# A nanobody against an ArnR1-like winged helix-turn-helix protein

A tyrosine, able to offer both an aromatic face and a hydrogen bond, marks this site on an ArnR1-like winged helix-turn-helix domain-containing protein from Thermoprotei. It sits on a strand, near leucines and charged side chains. All structures here were generated by a model, and their effects on binding were computed rather than measured.

Target sequence, possibly one domain of the protein: MNPREKLLAMLKAMVDRLVSPSDVIASTGLPRYEVLAAFHVFEALGIVKRVYSRGNYRLYQLTEEGVKLLKALEKKGDIKIDVEEVSIEAQEGEATISVEA

Starting nanobody: EVQLQASGGGLVQAGGSLRLSCAASRSIFDFVVLGWYRQAPGKQRELVASIVDTDDLIYPDSVKGRFAISRDNAENTVYLQMNSLKPEDTAVYYCNTKDESGGDFWGQGTQVTVSS

Predicted complex (target, then binder):
Amino acid sequence: MNPREKLLAMLKAMVDRLVSPSDVIASTGLPRYEVLAAFHVFEALGIVKRVYSRGNYRLYQLTEEGVKLLKALEKKGDIKIDVEEVSIEAQEGEATISVEA
Amino acid sequence: EVQLQASGGGLVQAGGSLRLSCAASRSIFDFVVLGWYRQAPGKQRELVASIVDTDDLIYPDSVKGRFAISRDNAENTVYLQMNSLKPEDTAVYYCNTKDESGGDFWGQGTQVTVSS
């Protein structure tokens, strides 16, 4: 399974659900370390948000940006990610994911 | 093992209300998530309401302001109050609980049908 297929499988496992990384491991069959690492990236990029955390148990929900990424990955085409820095004196920094189908 | 018994479904006209109940076979204090999902024909099951960590409520935009999840700890029961019902709310509704040990428990569904 190539990296794009793995990414798609993980995002599909989260649609309209509250999930732990263990739930995603079970439904995708992907290696634990790959899923755990992916959740760090997903959270950092705003692809998921954490809705509960206690000890090692964490629950996540796919964000609107996560749903956009999923839909883009389901299409056969290149994905472009645009990143924009915002000035520190006026506004919070912001990064966006732009998708062309 | 946890048993969840959902009830309260039925046929209702658009604009009407229904209250769903989910009785649990053990204390609902044992769960970190109490929730309701629905599945319409030809669609994937989707979350419609959840209580996380006793009082943190989650609703998707499609039901926000119309549906309310609540709990009765003494009766070990979770409720879904559904108001201003629309035909697109027609689905089988399922209750769900999760515990901190990775337990994920589902009740049998109850049919809700909203006529126009």

Numbering is sequential along each chain, not by an antibody scheme. At the start, the nanobody's V32, V52 and D53 gathered around target Y52, while its framework met the target's loop at D16 and L18.

## CDR3 and the target's charged side chains

Trial 1 changed E to D at position 100, in CDR3, and predicted affinity was about the same. The glutamate had hydrogen-bonded to target Y52 and formed a salt bridge with target R54. The shorter aspartate only grazed those residues and target Y57, so the original bonds seemed to add little on balance. The starting design stayed.

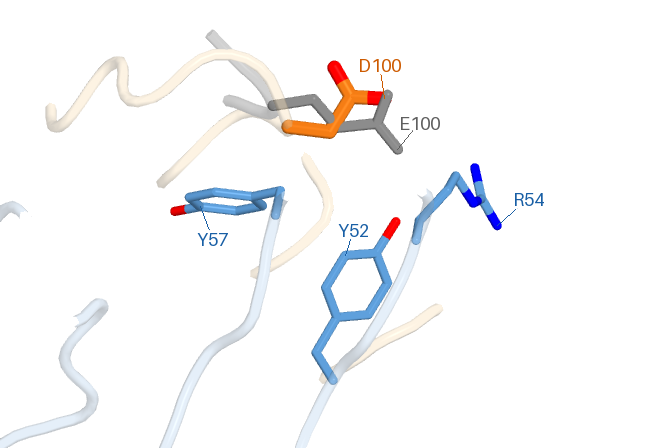
E to D at position 100 near target Y52, R54 and Y57, with the old side chain gray, the new one orange and target residues blue. These views use one predicted model apiece and draw its polar contacts as dashes; only those that persist from model to model count as bonds in the text.

In trial 2, under K to I at position 98, also in CDR3, the interface was predicted to weaken. The lysine had formed a salt bridge with D23 on a target helix, which isoleucine cannot do. The variant could not be placed reliably and was dropped.

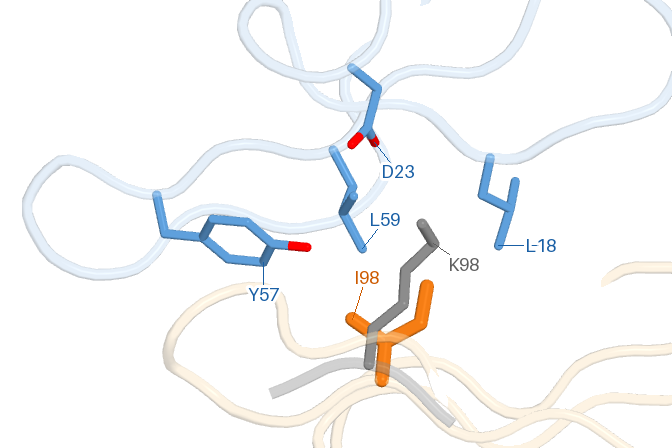
K to I at position 98, with target L18, D23, Y57 and L59.

Taken on its own, E to N at position 100 appeared roughly binding-neutral in the prediction for trial 3. The uncharged asparagine gave up the bonds to target Y52 and R54 and made only glancing contact, suggesting that the charge was dispensable. The edit was not kept.

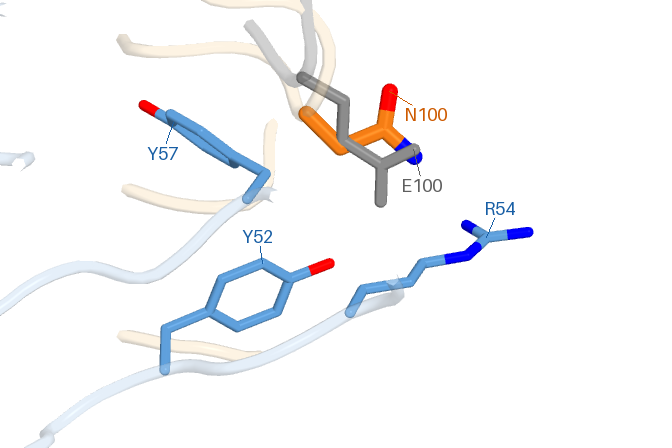
E to N at position 100, with target Y52, R54 and Y57.

Trial 4, K to Q at position 98, was a predicted loss for binding. Glutamine can donate hydrogen bonds but has no positive charge to pair with target D23, so polarity alone was apparently not enough. Its binding mode was uncertain, and lysine stayed.

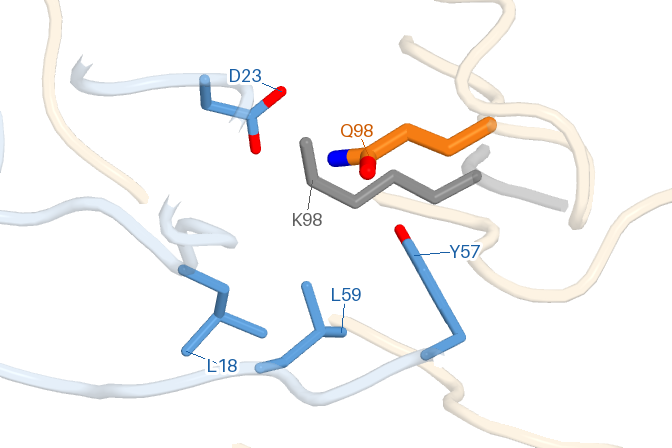
K to Q at position 98, with target L18, D23, Y57 and L59.

## CDR2 and the target's strands

Trial 5 combined V to P at position 52 with D to R at position 53, and predicted affinity worsened. Both original CDR2 residues had rested against target Y52, and the variant had no dependable placement. Proline's constrained backbone or arginine's bulk and opposite charge could have been responsible. Neither edit was kept.

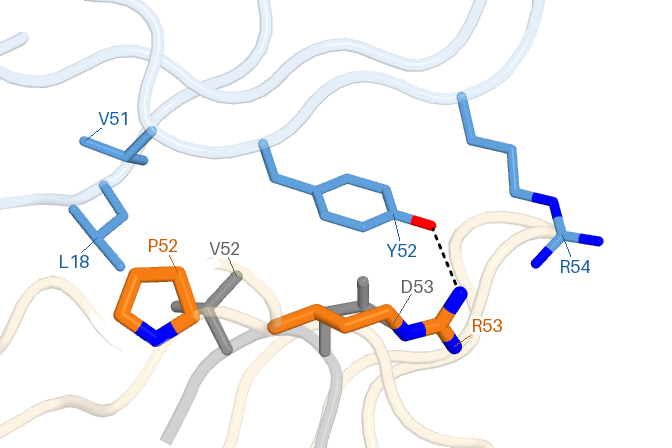
V to P at position 52 and D to R at position 53, with target L18, V51, Y52 and R54.

In trial 6, under I to S at position 58, the modelled interface became far stronger. This CDR2 isoleucine had leaned on target L18 and V51, whereas serine made no lasting contact. Elsewhere, nanobody V32 reached target Y57, and like charges drew closer: nanobody K98 to target R17, and nanobody D104 to target D23. Removing bulk may have let the nanobody settle differently, though these contacts did not fully explain the gain. The variant became the best design so far.

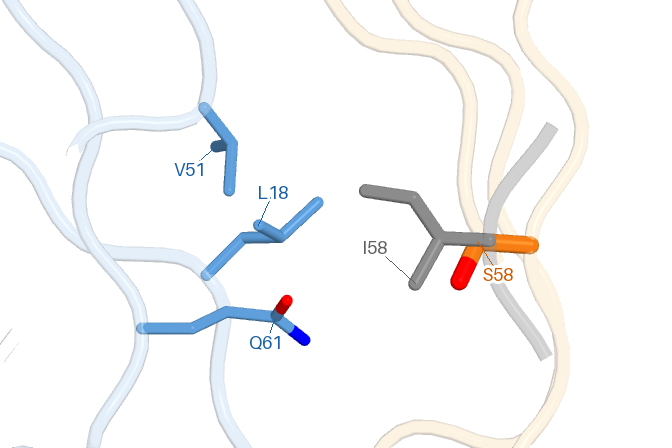
I to S at position 58, with target L18, V51 and Q61.

Taken on its own, D to M at position 53 was predicted in trial 7 to strongly disfavor binding. The aspartate had lain against target Y52. Methionine often suits an aromatic neighbor, yet no trustworthy complex emerged, perhaps because the spot needed a short, polar side chain. The edit was discarded.

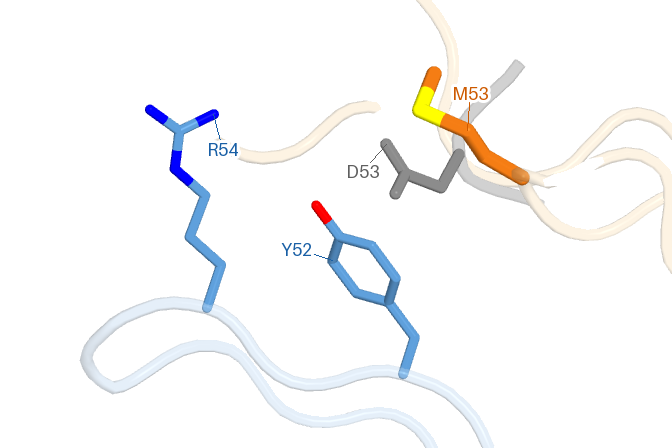
D to M at position 53, with target Y52 and R54.

## CDR1, CDR3 and the surface around target L18 and Y57

Trial 8, E to I at position 100, was about binding-neutral by computation. In the best design so far, the glutamate hydrogen-bonded to target Y52 and lay along Y52, R54 and Y57. Isoleucine kept only the packing with R54 and Y57, further evidence of a tolerant position. Glutamate was retained.

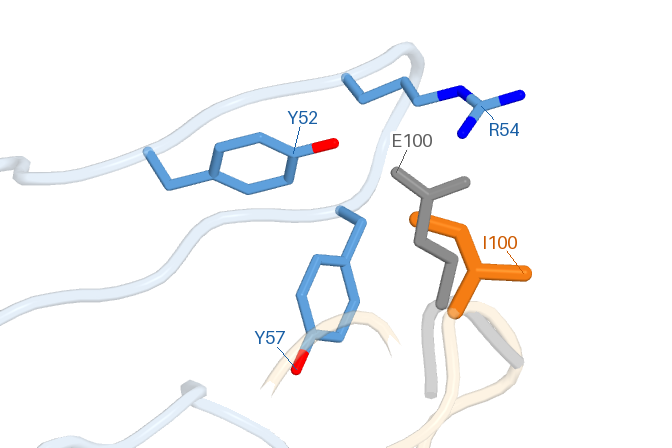
E to I at position 100, with target Y52, R54 and Y57.

Trial 9 paired V to P at position 33 with G to S at position 102, and predicted affinity fell sharply. The CDR1 valine had nestled against target L18 and L59, while the CDR3 glycine had just brushed target Y57. Either edit could have altered a loop's shape, but the variant's placement was too uncertain to say. Both were dropped.

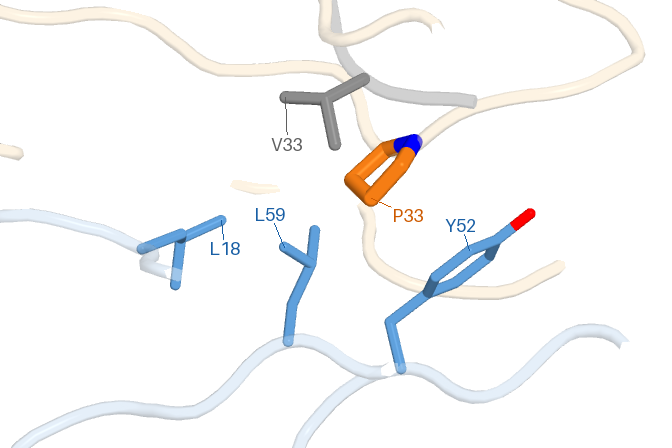
V to P at position 33, with target L18, Y52 and L59.

In trial 10, under K to E at position 98, the interface was expected to become far weaker. Although lysine sat near the like charge of target R17, it also bridged to target D23, which glutamate would repel. No reliable complex was found. As with isoleucine and glutamine, the lost charge pairing was the likely cause, and lysine stayed.

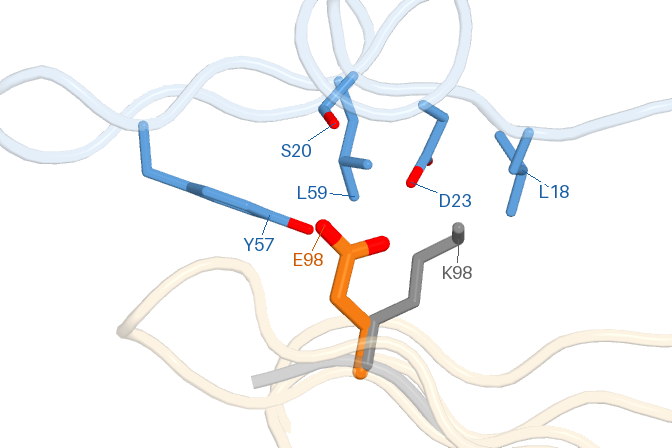
K to E at position 98, laid onto the earlier design's pose, with target L18, S20, D23, Y57 and L59.

Taken together, S to G at position 50 and D to Y at position 104 appeared to strongly disfavor binding in the modelling for trial 11. The CDR2 serine had skimmed target L18, and the CDR3 aspartate had sat near the like-charged target D23. Tyrosine removed that charge but added a large ring, while glycine may have loosened CDR2. The variant could not be positioned with confidence, and both edits were set aside.

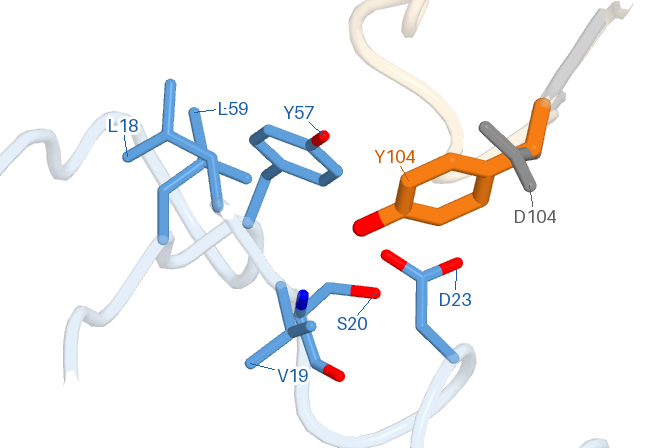
D to Y at position 104, laid onto the earlier design's pose, with target L18, V19, S20, D23, Y57 and L59.

## The rim of target Y52

Trial 12, V to I at position 32 with D to R at position 53, was a large predicted loss for binding. The CDR1 valine had touched target Y52 and Y57, and the aspartate target Y52. Both replacements were larger and might have crowded that ring, but the binding mode was unresolved and neither could be singled out. The pair was dropped.

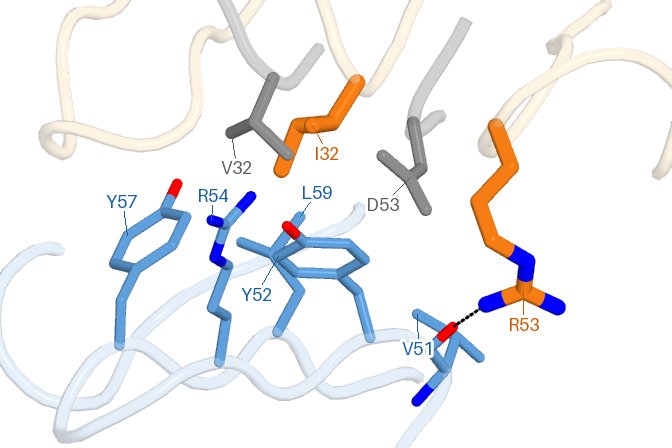
V to I at position 32 and D to R at position 53, with target V51, Y52, R54, Y57 and L59.

Trial 13 changed D to E at position 53, and predicted affinity worsened greatly. Glutamate kept both the charge and the contact with target Y52. Elsewhere, nanobody K98 met target L59 and moved away from R17, but nanobody V32 lost target Y57, and framework Y37 lost its hydrogen bond to the backbone of target L18. One extra methylene may have shifted the whole fit, consistent with the poor showing of every longer side chain tried here. Aspartate stayed.

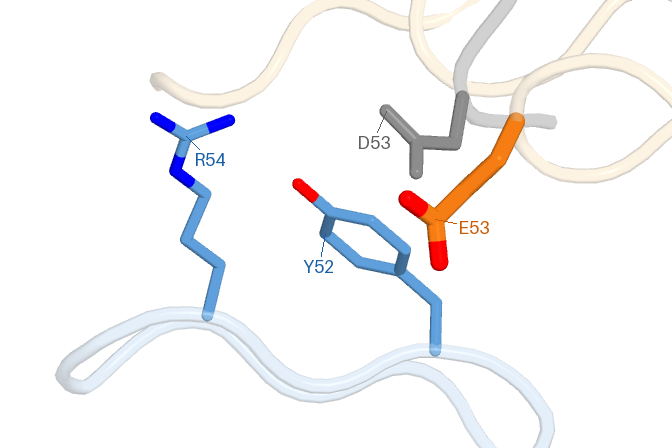
D to E at position 53, with target Y52 and R54.

## The CDR loops around target L59 and D23

In trial 14, under D to M at position 99, the computed interface became stronger. Both old and new CDR3 side chains had only marginal contact with target Y57. Neighboring K98 gained contact with target L59, but it had done so in trial 13 too, so the contacts left the gain largely unexplained. This variant became the best design so far.

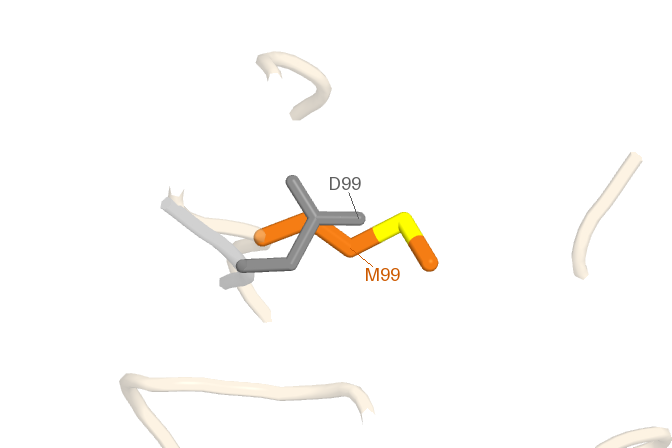
D to M at position 99, with no target residue close enough to be drawn.

Taken together, V to I at position 52 and D to N at position 104 were predicted in trial 15 to favor binding. Valine had touched only target Y52, while isoleucine also reached the hydrophobic L18 and L59. Asparagine stayed against target D23 and replaced a like-charge encounter with a hydrogen bond. Either edit could plausibly have helped, and both were carried forward.

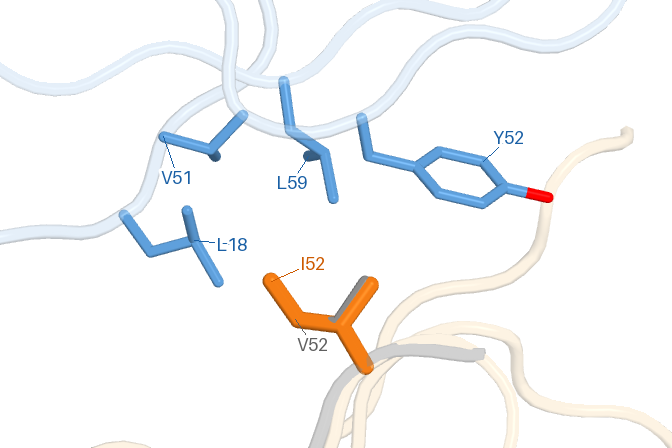
V to I at position 52, with target L18, V51, Y52 and L59.

Trial 16, V to F at position 32 with K to M at position 98, was a large predicted loss for binding. The valine had fitted against target Y52 and Y57. The lysine had bridged to target D23, hydrogen-bonded to the backbone of L18 and lain against L59. Methionine could supply neither polar bond, and phenylalanine may have been too bulky, though their effects could not be separated. The variant lacked a credible placement and was dropped.

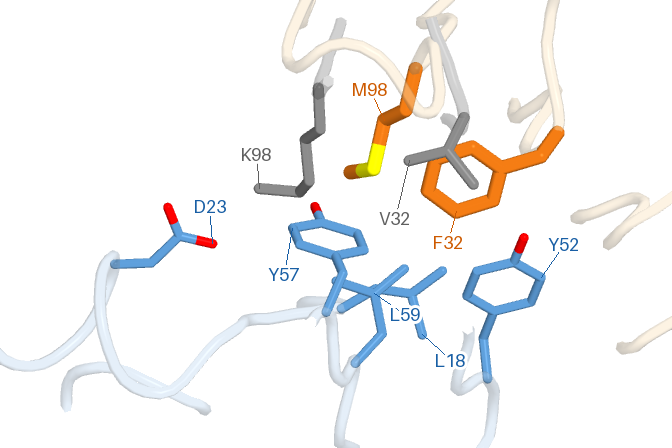
V to F at position 32 and K to M at position 98, with target L18, D23, Y52, Y57 and L59.

## What this target wants from a binder

The best design overall came from trial 15 and carried I52, S58, M99 and N104. It was predicted to bind far better than the start, with a confidently modelled interface.

Its sequence: EVQLQASGGGLVQAGGSLRLSCAASRSIFDFVVLGWYRQAPGKQRELVASIIDTDDLSYPDSVKGRFAISRDNAENTVYLQMNSLKPEDTAVYYCNTKMESGGNFWGQGTQVTVSS

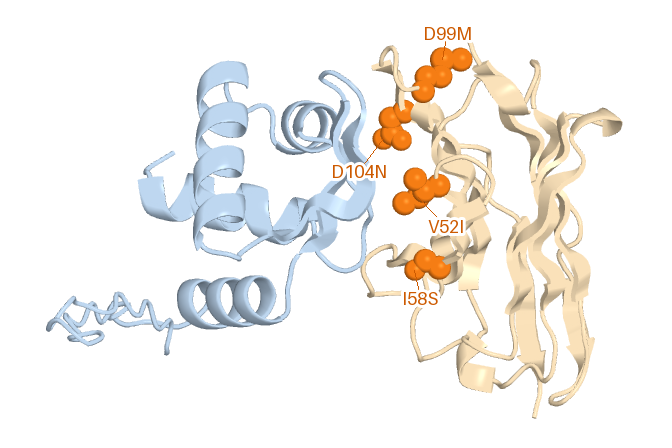
The whole final complex, with the target pale blue, the nanobody pale orange and the side chains that differ from the start as orange spheres.

The predictions favored lysine at nanobody position 98, paired with target D23, and the short aspartate at 53, against target Y52. Modest hydrophobic side chains, the nanobody's V32, V33 and I52, covered the patch formed by target L18, Y52, Y57 and L59. Its N104 gave target D23 a neutral hydrogen-bond partner, although I52 and N104 were only tested together. Framework Y37 and L47 hydrogen-bonded to the target's backbone at L18 and D16 and were never varied.

Away from direct contact, the predictions preferred small serine to isoleucine at nanobody position 58, and methionine to aspartate at 99. Position 100 accepted acidic, neutral polar and hydrophobic side chains about equally. The clearest things to avoid were losing the positive charge at 98 and lengthening the side chain at 53. Proline at 33 or 52, larger residues at 32, glycine at 50, serine at 102 and tyrosine at 104 were also suspect, but each appeared only in a pair of edits.